An isoleucine at the start of a helix stands out in this site, offering a partner both a greasy side chain and a backbone open to hydrogen bonding. It belongs to the target, an HTH marR-type domain-containing protein from Alphaproteobacteria.

Target sequence: MHQQLISVNDAAAPDQMSDDAGSRPMDRTSPEPLALERFLPYRLNVLASTVSNALARIYAERFGITIPQWRIVATLGQFETRTARDIAAHAVMHKSTVSRAVAALAERGIVERRPNAQDMREELLALTDEGRAIYEAVAPEALAFERAVVSGLTEGERETFFRLIDTLDARMRSLVPDLDVADAAANASEASR

The starting design is a three-helix minibinder of 63 residues: QRFRRFLTPREMFAIQENIYQRLFIFLQRNRNASPEDLEDFFDELISELEEEYGEDQVIFLFF

Backbone model:
Amino acid sequence: MHQQLISVNDAAAPDQMSDDAGSRPMDRTSPEPLALERFLPYRLNVLASTVSNALARIYAERFGITIPQWRIVATLGQFETRTARDIAAHAVMHKSTVSRAVAALAERGIVERRPNAQDMREELLALTDEGRAIYEAVAPEALAFERAVVSGLTEGERETFFRLIDTLDARMRSLVPDLDVADAAANASEASR
Amino acid sequence: QRFRRFLTPREMFAIQENIYQRLFIFLQRNRNASPEDLEDFFDELISELEEEYGEDQVIFLFF
């Protein structure tokens, strides 16, 4: 098992200019190997996917809905009605993923479309009675699962963990003020940034 | 198809690098790509990945 970090460095510098000074002062700052298991974006992605996949067992076997579909159901359970654009921003999903998941949920009678008096070009989405029943069956179990996941933490540790997440979120907004379109809509509500 | 639902961390990383390479090539070939052109690119890419890996795993390749 090996990482070709040296070859990655070579690929990053195909001879734009730096060659002809001849003798290379060897780059003493050769990068430390990127260890994925210690790399924050990788660690967060693995934890999020692991937790979400385990949570999905609560609703996938019983109701045949996927993780993106559950995010839509959960969002509509929380907010009564939302446009697909609002759902994409709240649940942090690409518009195309939301569109396909909404279509699948609507085909099954879990979500319905309603007229939007404030903008007739964008429909509002809402849970049907069946969708509401699914939400009400799953939500308590999802909360119980969350309690089980964090049960190894003290109350103070849990509070600190969520505060650190908020800190990193704020830091990312400061470092990358122009994210994609979905994040730009979410950031627009934060005025004082 | 849900026989193997989880991508390993290495599989996820490799797929993400492939996505970056595809985007780079697309942008080189489409220097004047509009936001709609980019959206179409990602919609097609995401659909392809969902067919291959299932939407449960693909959601973590982008967020």

Every structure and outcome here is a computed prediction, untested by experiment. Each candidate applies its edits to the running best, initially the starting design.

Problem: Does the candidate with D56E and F60V bind more tightly or more loosely than the running best?

Solution: More loosely, by prediction, so it is dropped. In the binder's third helix, D56 hydrogen-bonds to the backbone of that isoleucine, target I67, while F60 lies against target A48, S49, S52 and I67. The candidate finds no reliable placement. Glutamate may overreach, or valine may cover too little surface.

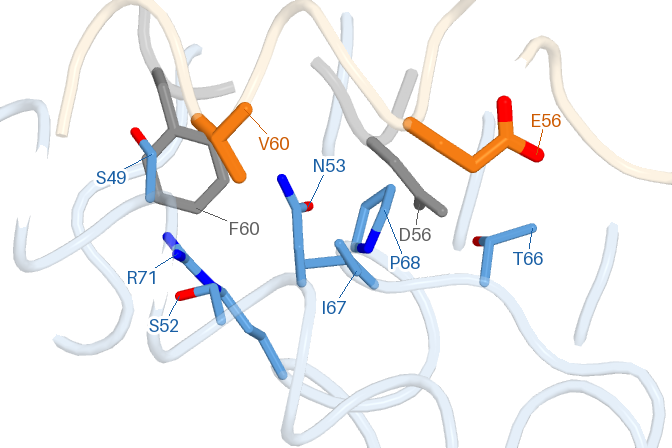
D56E and F60V near target S49, S52, T66 and I67, with old side chains gray, new ones orange and target residues blue. The close-ups each come from a single predicted structure, whose polar contacts are dashed; the text follows the consensus of the predictions, so the two can differ.

Problem: After F6I and D56E, how well does the binder bind?

Solution: Less well, the prediction says, and neither edit stays. Binder F6, in the opening loop, rests on target N53. The candidate's position is too uncertain to assign new contacts. D56E recurs, which casts suspicion on the longer acid without isolating it.

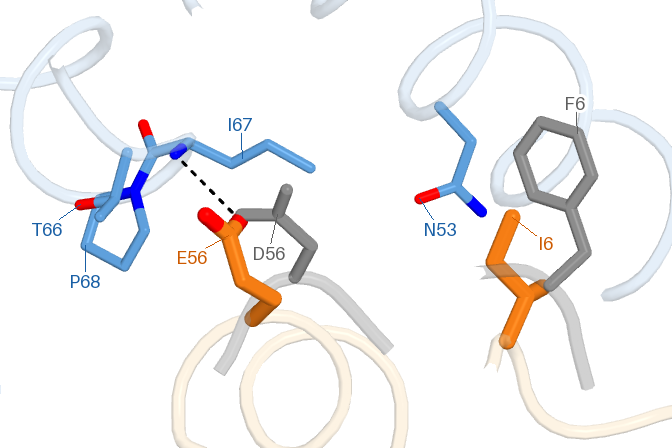
D56E and F6I beside target N53, T66, I67 and P68.

Problem: Which binds more tightly, the candidate with P9A, Q57R and F60I or the running best?

Solution: The running best is predicted to, and it stays. Its P9, in the first helix, sits against target Y42 and V46, and its Q57 hydrogen-bonds to target N53. No dependable complex emerges after the edits. Disturbing either contact, or removing the binder's ring at 60, could be responsible.

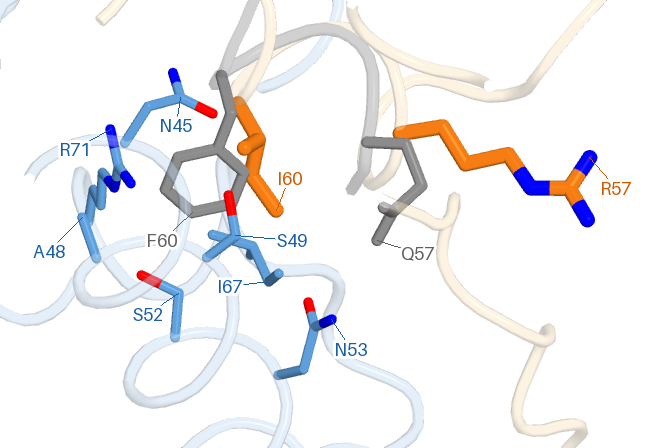
F60I and Q57R among target A48, S49, S52 and N53.

Problem: Is it fair to say that the candidate with E55Y and I59L outperforms the running best?

Solution: No, it is predicted to underperform and is set aside. In the binder's third helix, E55 hydrogen-bonds to target T66, and I59 nestles among target P68, R71 and M93. Where the replacements sit is unclear. A bulky tyrosine may struggle to reproduce glutamate's bond, although leucine also changes the local shape.

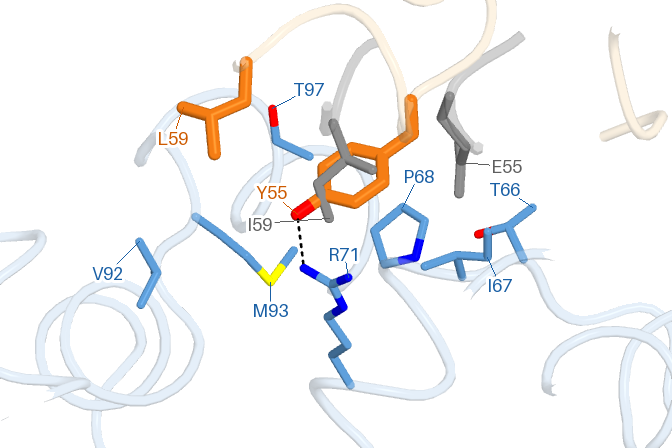
E55Y and I59L near target T66, P68, R71 and M93.

Problem: Should you expect M12L and I59L to boost binding?

Solution: No, expect about the same binding, so the running best stands. Binder residue 12 only grazes target N45 and S49, before and after. Binder L59 trades target R71 for I67, and binder F63 gains target P41 and N45. Since leucine appears tolerated at 59, E55Y is the likelier cause of the previous decline.

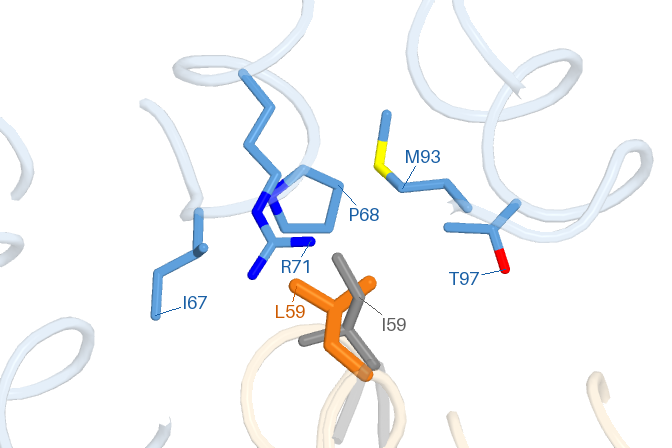
I59L among target I67, P68, R71 and M93.

Problem: If you try F6N, D43S and D56V, what do you anticipate?

Solution: A predicted decline, and the edits are discarded. D43, in the binder's second helix, hydrogen-bonds to target S96 and forms a salt bridge with target R100. The candidate has no clear docking position. Serine lacks the charge, and valine cannot make binder D56's hydrogen bond, but any of the three edits could contribute.

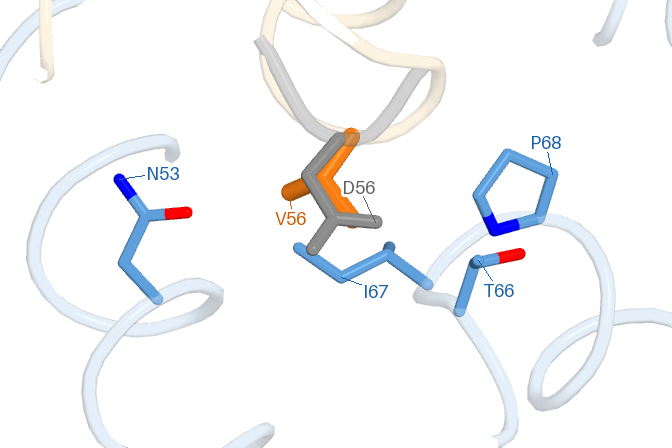
D56V near target T66, I67 and P68, with the candidate laid onto the earlier pose.

Problem: With P9G, F42M and D43S, is binding tighter or looser?

Solution: Far tighter, by prediction, and this becomes the running best. Binder G9 only brushes target Y42 and V46, S43 gives up the aspartate's bonds, and M42 just reaches target H94. The binder shifts, bringing its M12 against target V46 and S49 and its E39 into a hydrogen bond with target H94. Smaller side chains at 9 and 43 may allow better seating, though no edit is isolated.

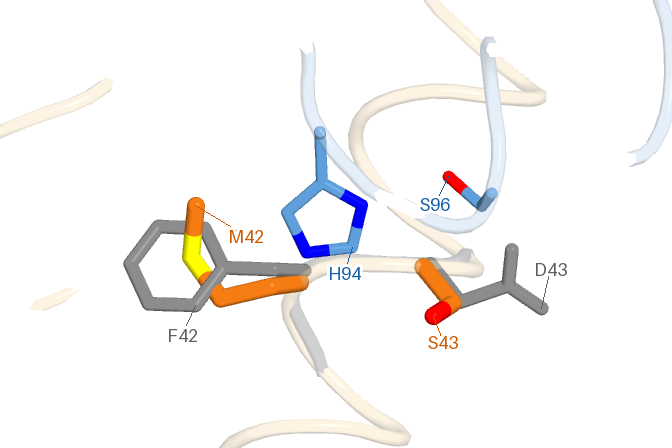
D43S and F42M beside target H94 and S96, with the old binder laid onto the new pose.

Problem: How well does the binder hold on after R22Q, E50S and Q57R?

Solution: Far less well in the prediction, so nothing is kept. Binder E50, in the second helix, hydrogen-bonds to target T97 and pairs with target R100, while binder R22 has no lasting contact. The candidate cannot be placed reliably. Serine lacks glutamate's reach and charge, and Q57R again threatens the bond to target N53, so both are suspects.

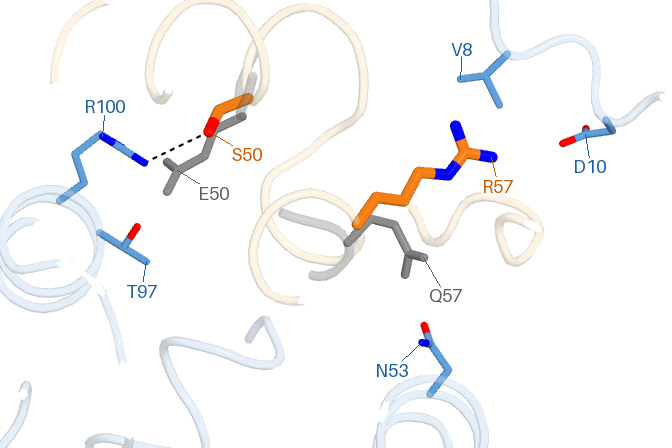
E50S and Q57R with target N53, T97 and R100.

Problem: Compare the candidate carrying F24A and I59L with the running best: which binds more tightly?

Solution: The candidate is predicted to, and both edits carry forward. The pose shifts, and binder L59 meets target I67, P68 and M93, where isoleucine meets I67, R71 and M93. Binder position 24, in the first helix, has no steady contact either way. Leucine's branching may suit this nonpolar patch, but its earlier neutral showing suggests that the new seating or F24A also matters.

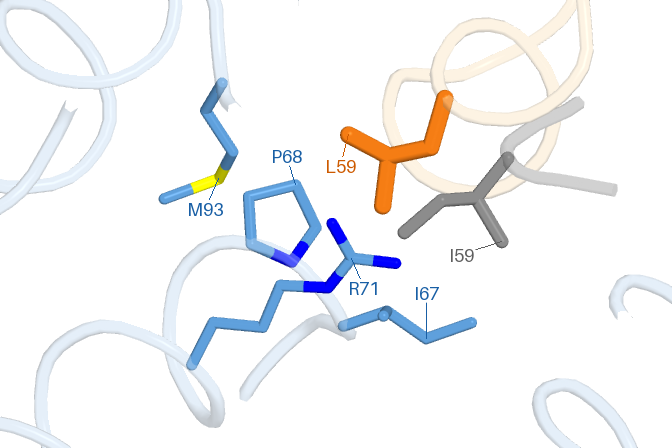
I59L beside target I67, P68, R71 and M93.

Problem: Is it true that the candidate with F6P, S47I and D56N outperforms the running best?

Solution: No, its predicted binding is far weaker, and it is dropped. In the running best, F6 leans on target N53, S47 skims target R100, and D56 holds the backbone of target I67. No trustworthy arrangement appears for the candidate. Asparagine keeps aspartate's size but loses its charge, which may weaken that hold.

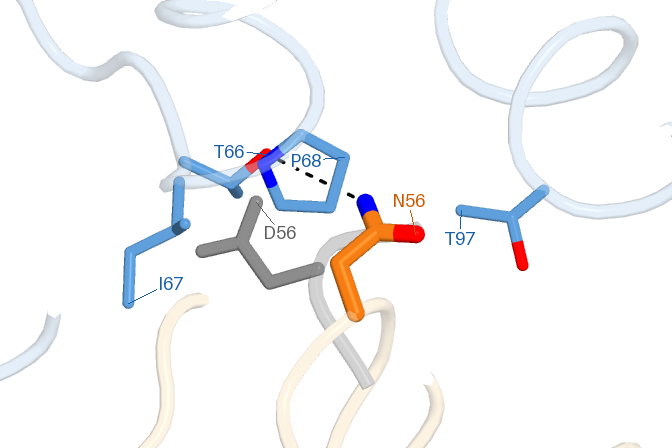
D56N near target T66, I67 and P68.

Problem: Should you expect a boost from F13V and Y20M?

Solution: No, expect a decline, leaving the running best unchanged. In the binder's first helix, V13 retains phenylalanine's contacts with target L36 and Y42, while M20 loses a faint touch on the target's N-terminal stretch. The binder moves, and its R10 loses a backbone hydrogen bond to target Y42. The larger ring at 13 may help position this helix.

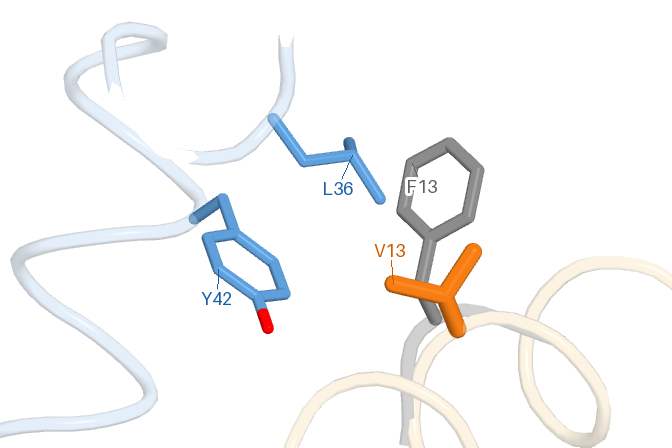
F13V against target L36 and Y42.

Problem: What outcome do you anticipate from F6P, Y20K and S47I?

Solution: A predicted improvement, giving a new running best. Binder P6 still contacts target N53, I47 still only skims target R100, and K20 has no steady partner. These contacts explain little, but a shift brings binder F3 onto target I65 and T66, which may supply the gain. Because F6P and S47I are tolerated here, their earlier companion D56N looks more suspect.

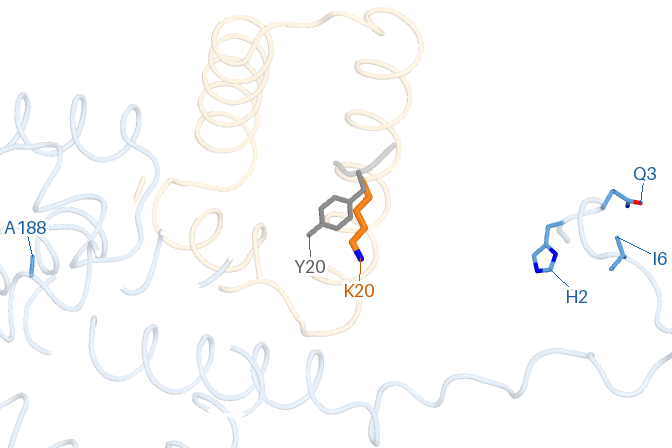
Y20K with target H2, Q3 and I6.

Problem: Do F13I, F60D and F63H make binding tighter or looser?

Solution: Far looser, as modelled, and all are discarded. The binder's three rings each cover target surface: F13 on L36 and Y42, F60 on A48, S49 and S52, and terminal F63 on P41, L44 and N45. Without them, no convincing complex forms. Lost nonpolar packing and the cost of burying a charge at 60 are plausible reasons.

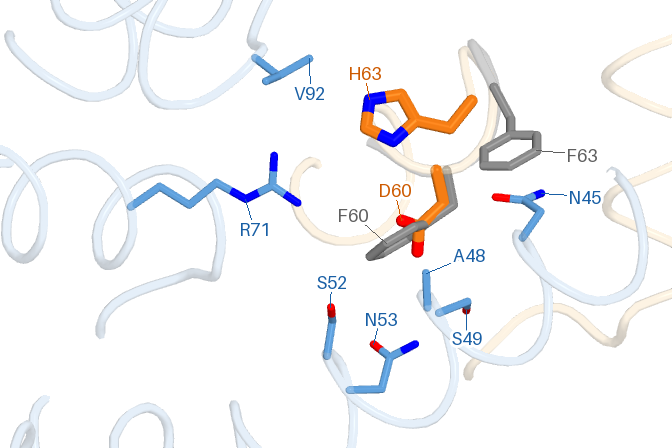
F60D and F63H near target N45, A48, S49 and S52, with the candidate laid onto the earlier pose.

Problem: After Q16N, E39D and E51D, how well does the binder bind?

Solution: About as well as before, by prediction, so the running best stays. Binder D39 keeps the salt bridge to target K95 but loses the packing, while binder D51 gains a bridge to target R100. As the pose shifts, binder S43 and I47 engage target S96 and R100, but binder N16 and F63 lose target N45 and L44, respectively. Gains and losses may cancel.

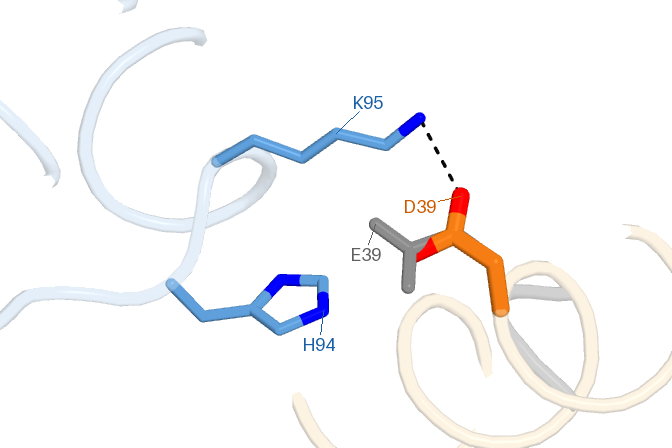
E39D beside target H94 and K95.

Problem: Can you say that the candidate with E17R, L23I and D56N outperforms the running best?

Solution: No, it is predicted to do far worse and is rejected. Binder E17 and L23 make no stable target contact, leaving D56N as the only edit at the interface. The candidate's placement is uncertain, and indirect effects remain possible. Still, every replacement of binder D56 accompanies a decline, suggesting that the backbone of target I67 favors a short, charged partner.

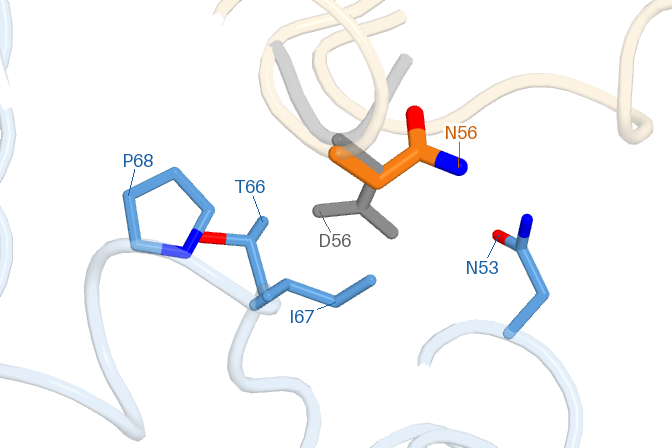
D56N near target T66, I67 and P68, with the candidate laid onto the earlier pose.

Problem: If you try G9F, R10I and S43N, what happens to binding?

Solution: A large predicted decline, so the edits are left behind. Binder F9 settles on target Y42 and V46, and binder N43 hydrogen-bonds to target S96 and R100. However, R10I removes a salt bridge to target E37 and the backbone bond to target Y42. The pose shifts, and binder F60 and F63 lose target A48 and L44. The new contacts may come at the expense of overall fit.

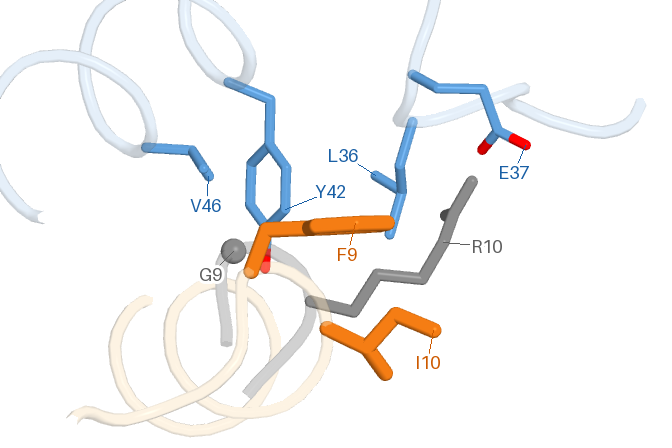
G9F and R10I near target E37, Y42 and V46, with the old binder laid onto the new pose.

The overall best carries F6P, P9G, Y20K, F24A, F42M, D43S, S47I and I59L, and is predicted to bind far better than the start, with a confidently modelled interface.

Final sequence: QRFRRPLTGREMFAIQENIKQRLAIFLQRNRNASPEDLEDFMSELIIELEEEYGEDQVLFLFF

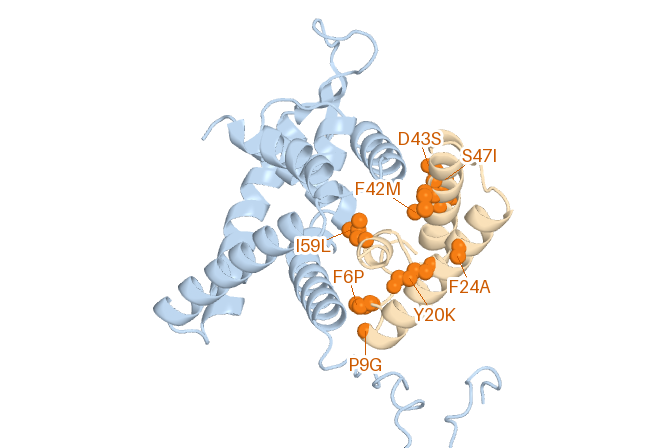
The final complex, with the target pale blue, the binder pale orange and side chains that differ from the start as orange spheres.

The predictions favor a binder whose third helix offers aspartate at 56 to the backbone of target I67, with E55 and Q57 hydrogen-bonding to target T66 and N53. For packing, they favor leucine at 59, methionine at 12 and phenylalanines at 3, 13, 60 and 63. Charge is matched by binder R10 against target E37, an acid at 39 against target K95, and binder E50 against target R100. Small residues at binder positions 9 and 43 appear to leave room for this fit.

Since the edits come in groups, these preferences are inferences. The predictions argue against lengthening or neutralizing binder D56, removing its neighbors' hydrogen bonds, replacing the rings at 13 and 60, giving up the charges at 10 and 50, or adding bulk that gains a local contact while unseating the rest.